# A two-helix minibinder for the sigma factor FecI

The starting design was a 64-residue minibinder that laid two helices against a probable RNA polymerase sigma factor, FecI, from Bacteroidota. Every structure and binding effect described here was predicted by computation, and none was measured in an experiment.

Target: MEHIRPIKSSDQKSFNSVYEMYHGQIYGFVLKRTQSDYIAQEVTQLTFIKLWNQREKLNEELSILIQLFGMARQVMIDLLRKEAIRFKHEGQTAATPFTDSLIRSIESKDLLQMMERDIQNMPRMRRKVFELSRKDELSHKEIAALFSISTKTVEQHITKALLQLKQHLYSIML

Starting design: MTKEERKEKIEEEIDKIQDAMVSLFYRAMEVRKQGNSPSAEEEMLSIIMEILALSEALEEVLSQ

Computed backbone of the complex, before any changes:
Amino acid sequence: MEHIRPIKSSDQKSFNSVYEMYHGQIYGFVLKRTQSDYIAQEVTQLTFIKLWNQREKLNEELSILIQLFGMARQVMIDLLRKEAIRFKHEGQTAATPFTDSLIRSIESKDLLQMMERDIQNMPRMRRKVFELSRKDELSHKEIAALFSISTKTVEQHITKALLQLKQHLYSIML
Amino acid sequence: MTKEERKEKIEEEIDKIQDAMVSLFYRAMEVRKQGNSPSAEEEMLSIIMEILALSEALEEVLSQ
């Protein structure tokens, strides 16, 4: 947040601070997904190069961490696609396990129906809080006031709702 | 930075991550409603990966 405007203006000190603050989290994200130290190091390095090269396009309204994970995701996808093409030329399976598993899951089951069912099956308060937290509805403070609960309780409801829905993404990707 | 300023910054970060994730889940449902074209499948993959990245960020912030 406070580093975005200086980075957009090519302030290397602010860029270095963001690197020191977040590079470990980017590395850990990629390592969990690929289980490869080499790929995690490569994606982390390329992510921060991408941040610097595209710094003028940073969105001042989004946290820098959100934008960094988005960049890391794209770099990781691009690298995995490159590996899939290389395997095809070598006479091996063309798709990576991650991409192939996602495609199969989408084709075999309707993700829309699964997510809608999960939302309807949430405990009542969790569902109400989750549905009202859409960007165009109510802020967390407004939800807290509406139900006479703390903003911490609102955060906990949303966290649990997101965890429940995320578990479907895990199943799709495996 | 004061203890209270740090706490407020963490809470603001949590709110932003949660809002982004909620929006992405609703966007995923909307993309699925529009069909299964190759471009829709590519957008769905992008949304899912972004949700997972934000989930990691949320876990990190919540552990602080």

Helix 1 of the binder set M21, V22, F25, Y26 and M29 against a largely hydrophobic target surface that included M115, F130 and L162. Nearby, binder D15, Q18 and D19 gathered around target H140. On helix 2, I48 and I51 met target L169, while E42, E56 and E59 paired with positive charges on the target.

## 1. E11Q+D15F+F25W

Modeling suggested that, with E11Q+D15F+F25W, the binder lost affinity. E11 had no steady partner, but D15 had hydrogen-bonded to target H140, and F25 had nestled among target M115, L162, L165 and L169. The mutant could not be placed reliably, so a lost bond or an oversized ring remained only possibilities.

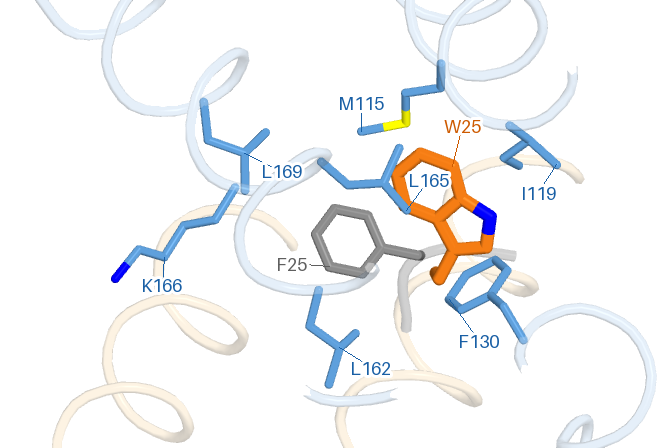
F25W, with the old side chain gray, the new one orange, and target residues including M115, L162 and L169 blue. The close-ups each come from a single predicted structure, whose polar contacts are dashed; the discussion ignores those that don't recur across predictions.

## 2. E13K+S23A+M44K

In the starting design, E13K+S23A+M44K seemed unfavorable to predicted binding. All three original residues had only grazed the target, and no clear binding mode emerged. One plausible cost was putting a charge at binder position 44, beside the target's hydrophobic I106 and L111.

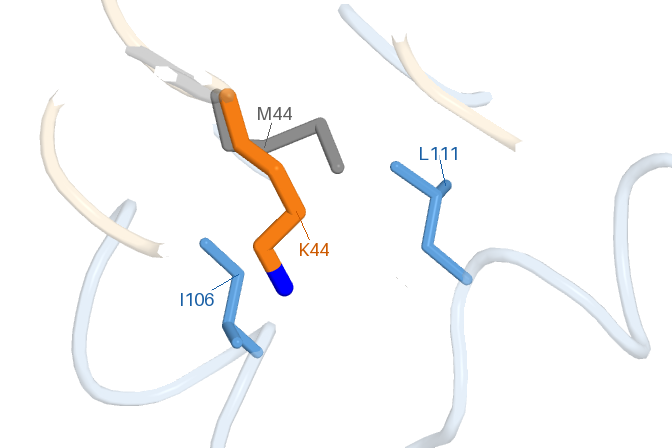
M44K beside target I106 and L111.

## 3. F25Y+E42R+E60A

With F25Y+E42R+E60A, the binder was expected to bind less strongly. The substitutions added a hydroxyl to a ring in hydrophobic surroundings, reversed the charge facing target R81, and trimmed a marginal contact. The mutant's placement was uncertain, and these effects could not be separated.

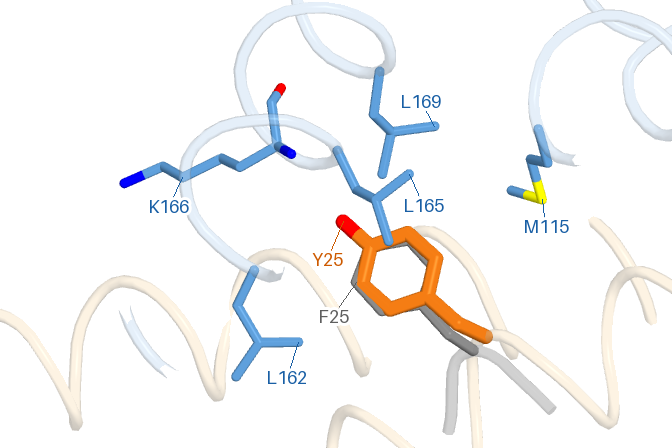
F25Y among target M115, L162, L165 and L169.

## 4. E11I+I48M

E11I+I48M severely compromised predicted affinity. E11 had lacked a lasting contact, whereas I48 had rested on target L169. Flexible methionine may have fitted there less well, but with no dependable pose, the size of the loss went unexplained.

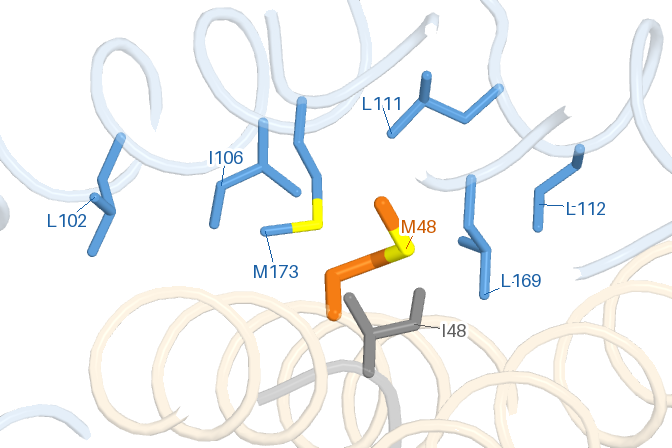
I48M near target I106, L169 and M173.

## 5. E42R

E42R alone was computed to be unfavorable for binding. The glutamate had formed a salt bridge with target R81, which arginine would tend to repel. That was a likely cause, although the mutant's position remained unresolved.

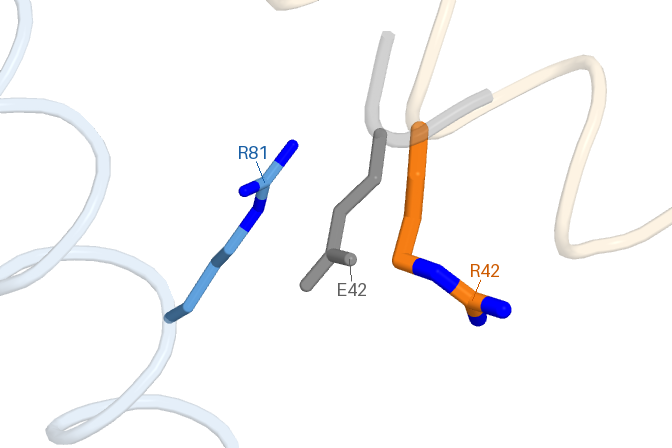
E42R and target R81.

## 6. D19K+E42R

Modeling suggested that, with D19K+E42R, the binder gained affinity. D19 had hydrogen-bonded to target H140; K19 instead reached the backbone of target loop residues E137 and L138. Backbone carbonyls make good partners for lysine's amino group. Since R42 found no stable partner and had hurt on its own, the gain pointed to D19K. Both substitutions were carried forward.

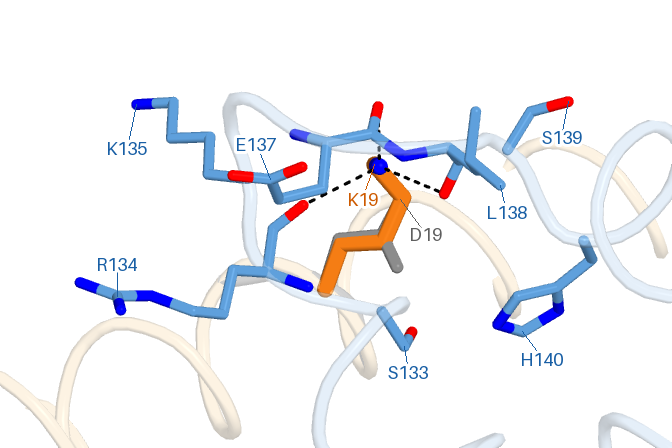
D19K near target E137, L138 and H140.

## 7. M21W+V22E

Placed in the best design so far, M21W+V22E appeared highly unfavorable to modeled binding. M21 had touched target L162, and V22 had sat against target F130, S133 and R134. No convincing complex emerged, perhaps because this patch could not accommodate the added bulk, a partly buried charge, or both.

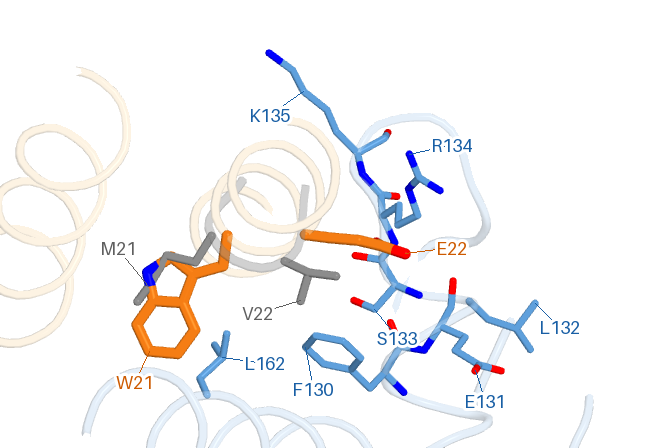
M21W+V22E near target F130, S133, R134 and L162.

## 8. Y26K+R32A+L62R

Given Y26K+R32A+L62R, the binder was predicted to bind far less strongly. Y26 had covered target F130 and R134, R32 had leaned on target K109 and L112, and L62 had been peripheral. Losing the aromatic ring was one possible cause, but there was no trustworthy pose to inspect.

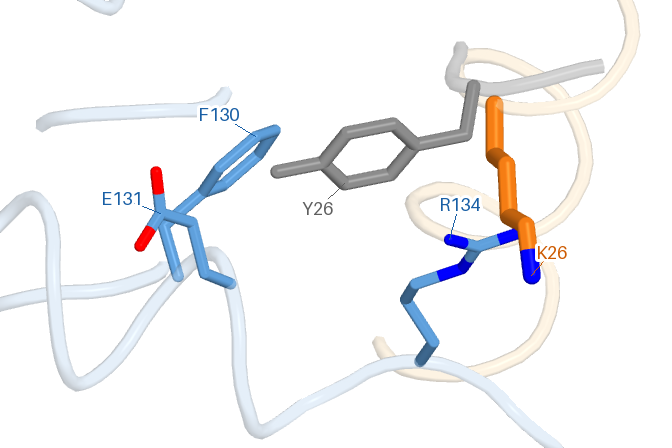
Y26K beside target F130, E131 and R134.

## 9. I14V+E41K+E56L

I14V+E41K+E56L greatly boosted predicted affinity. V14 kept the contact with target E155. Binder position 41, previously marginal, now formed a salt bridge with target E107. Where E56 had lacked a steady partner, L56 settled against target R33, R73, M76 and I77, whose nonpolar portions plausibly suited leucine. The whole binder also shifted, and K19 gained backbone bonds to target S133 and K135. No single substitution could claim the credit, and all three were kept.

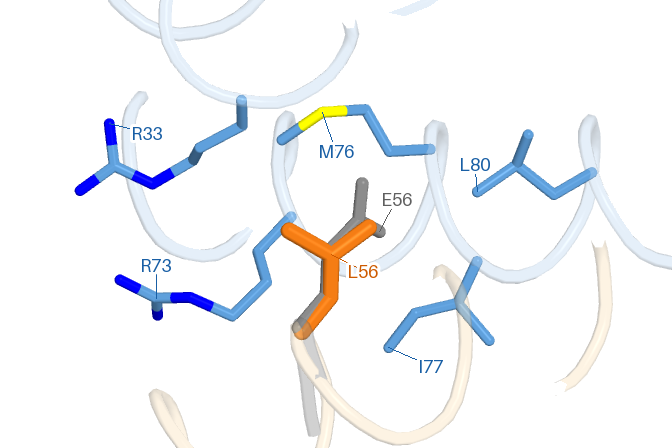
E56L among target R33, R73, M76 and I77.

## 10. Y26W

Y26W was unfavorable for predicted binding. Tryptophan retained target F130 and R134 and also reached E131, but binder Q18 lost its bond to the backbone of target E155, and binder V22 lost touch with target R134. The larger ring may have nudged helix 1 out of place.

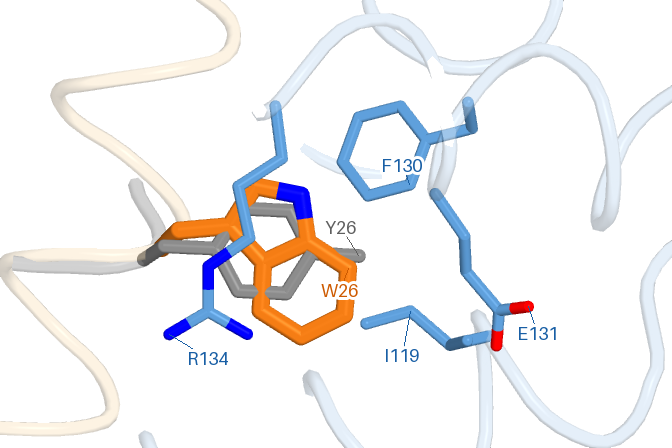
Y26W against target F130, E131 and R134.

## 11. A57E

Modeling indicated that A57E increased affinity. Alanine had only brushed target I77, whereas glutamate had the length and charge to form a salt bridge with target R81, the likely source of the gain. Other contacts rearranged, with binder M49 picking up target F87. This mutant became the best design so far.

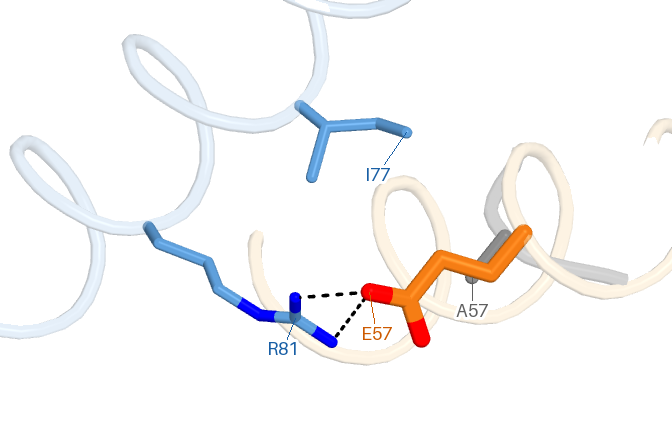
A57E near target I77 and R81.

## 12. Q18N+E50R+E60Y

Q18N+E50R+E60Y seemed strongly unfavorable to computed binding. The shorter N18 lost glutamine's hydrogen bonds to target T159 and the E155 backbone. R50 gave up a salt bridge with target R81 and approached the like charge of target K88, while Y60 stayed against target R73. Either of the first two changes could have been costly.

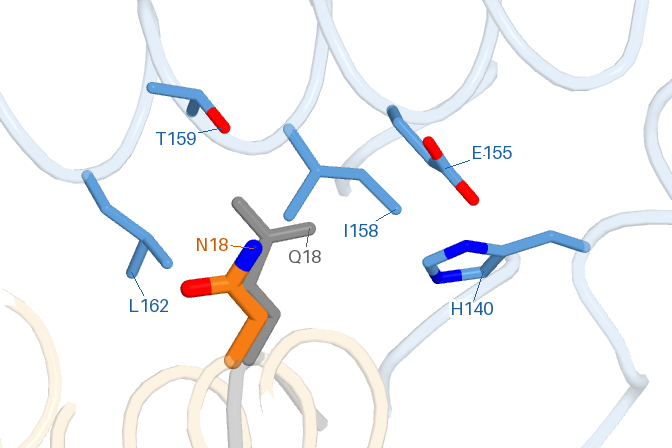
Q18N near target H140, E155, I158 and T159.

## 13. L62R

With L62R, the binder was expected to bind about as strongly as before. Leucine had scarcely reached target E155; arginine formed a salt bridge there and a hydrogen bond to target T159. However, binder Q18 and K19 lost bonds to the target backbone, perhaps cancelling the benefit. The substitution was not kept.

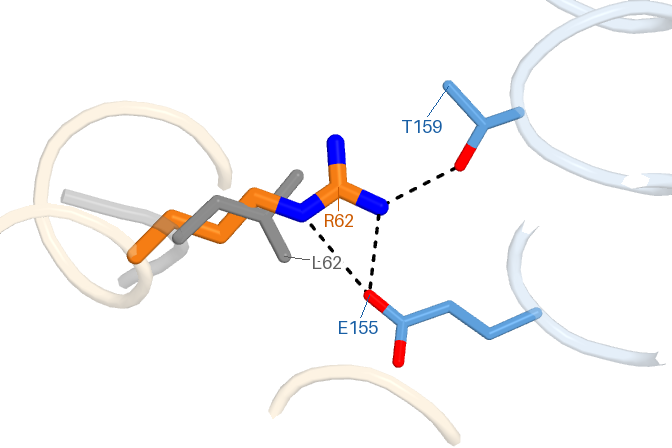
L62R beside target E155 and T159.

## 14. F25L+R42N

F25L+R42N compromised modeled affinity. Leucine kept target M115 and L165 and added F130, but lost L162, K166 and L169. Binder position 42 remained marginal, so poorer filling of the hydrophobic site seemed the likelier explanation, though it was not tested separately.

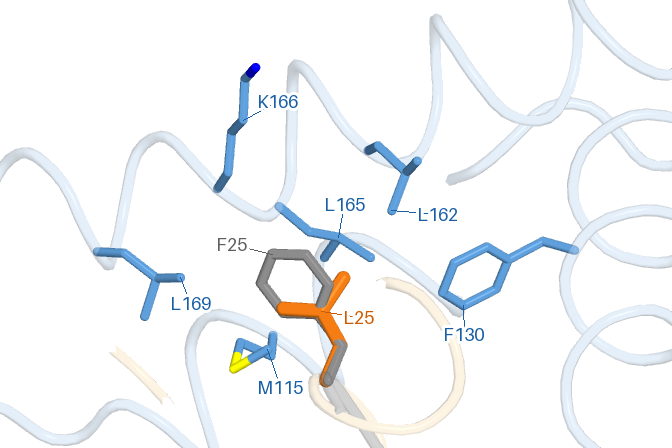
F25L among target M115, F130, L162 and L165.

## 15. I48V

I48V was essentially neutral for predicted binding. Valine held on to target L169 and let go of I172, suggesting that the latter contact contributed little. The best design so far retained isoleucine.

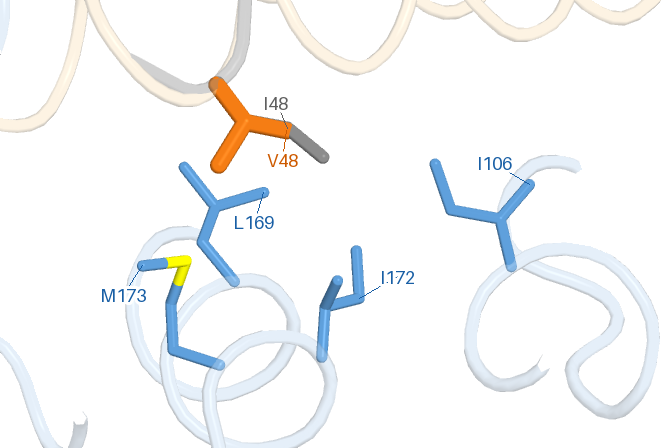
I48V near target L169 and I172.

## 16. V22N+E57H+E59A

Modeling suggested that, with V22N+E57H+E59A, the binder lost much of its affinity. A polar side chain replaced the valine facing target F130, and the acids that had paired with target R81, R33 and R73 were gone. Any of these could have mattered, and the mutant had no well-defined placement.

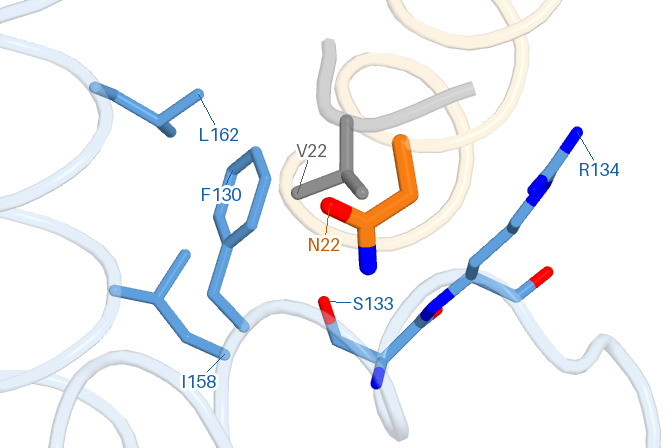
V22N beside target F130, S133 and R134.

## 17. K19Y+M29R

In the best design so far, K19Y+M29R appeared very unfavorable to predicted binding. Tyrosine touched target S133 but lacked lysine's bonds to the backbone of S133, K135 and L138. R29 traded hydrophobic contacts with target L112, M115 and I119 for a salt bridge with E116, which apparently could not offset the combined losses.

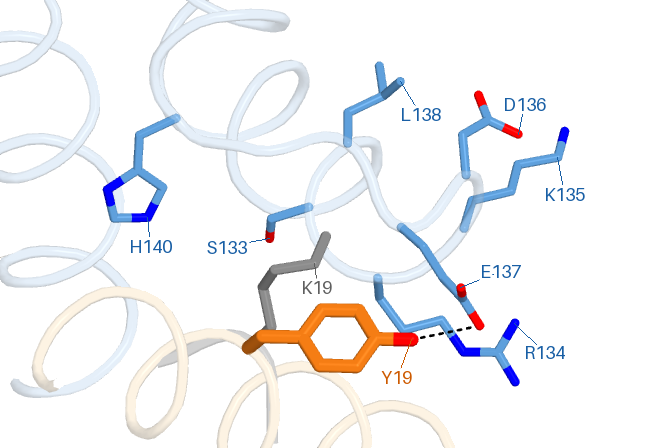
K19Y near target S133, K135, D136 and L138.

## 18. E59K+E60D

Carrying E59K+E60D, the binder was predicted to bind much less strongly. E59 had bridged target R33 and R73, and E60 had lain against R73. Lysine between those arginines would probably be repelled, although the complex was too uncertain to confirm this and the shorter D60 may have contributed.

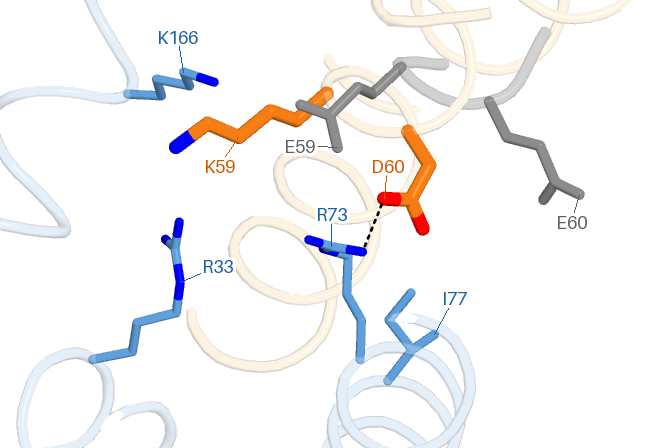
E59K+E60D near target R33, R73 and K166.

## 19. Y26W+E59G

Y26W+E59G sharply compromised computed affinity. W26 again met target F130, E131 and R134, while G59 lost the salt bridges to target R33 and R73. Y26W alone had cost less in an earlier background, suggesting that E59G added to the damage, through lost charge pairing or glycine's tendency to loosen helices.

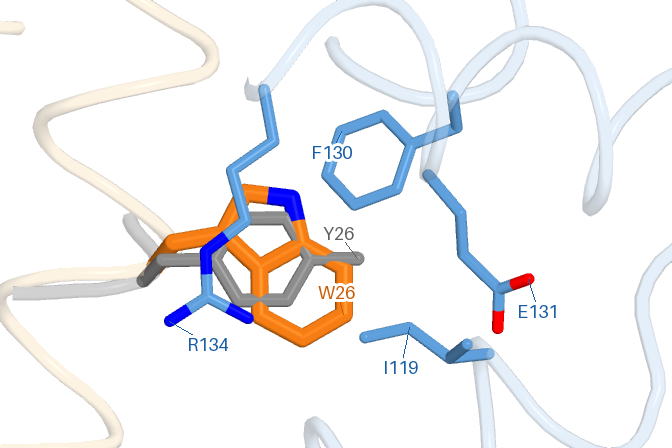
Y26W with target I119, F130, E131 and R134.

## The final design and what the target favored

The best design overall was the mutant from section 11, which carried I14V+D19K+E41K+E42R+E56L+A57E. It had a confidently modeled interface and was predicted to bind far better than the starting design.

Final design: MTKEERKEKIEEEVDKIQKAMVSLFYRAMEVRKQGNSPSAKREMLSIIMEILALSLELEEVLSQ

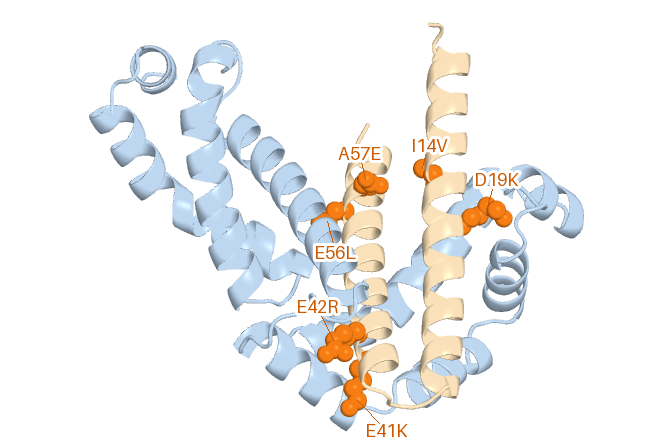
The final complex, with the target pale blue, the binder pale orange, and side chains that differ from the start as orange spheres.

On binder helix 1, the predictions favored a closely fitted hydrophobic face: M21 and V22, phenylalanine at 25, tyrosine at 26 and methionine at 29, covering the target surface around M115, F130 and L162. Beside it, they favored long polar side chains, with glutamine at 18 reaching target T159 and lysine at 19 bonding to the target backbone between S133 and L138.

On helix 2, the preferred design combined nonpolar contact with complementary charge. Binder M44, L45, I48, M49, L52 and L56 supplied hydrophobic surface, with valine tolerated at 48. Lysine at 41 faced target E107, glutamates at 50 and 57 faced target R81, and glutamate at 59 faced target R33 and R73.

The predictions argued against tryptophan at binder position 26. Less directly, because the substitutions came in groups, they also argued against resizing F25, shortening Q18, replacing K19 with tyrosine, putting polar or charged residues at 22, 29 or 44, and removing or reversing the charge at 50 or 59. A new salt bridge did not guarantee better predicted binding, particularly when existing hydrogen bonds were lost along with it.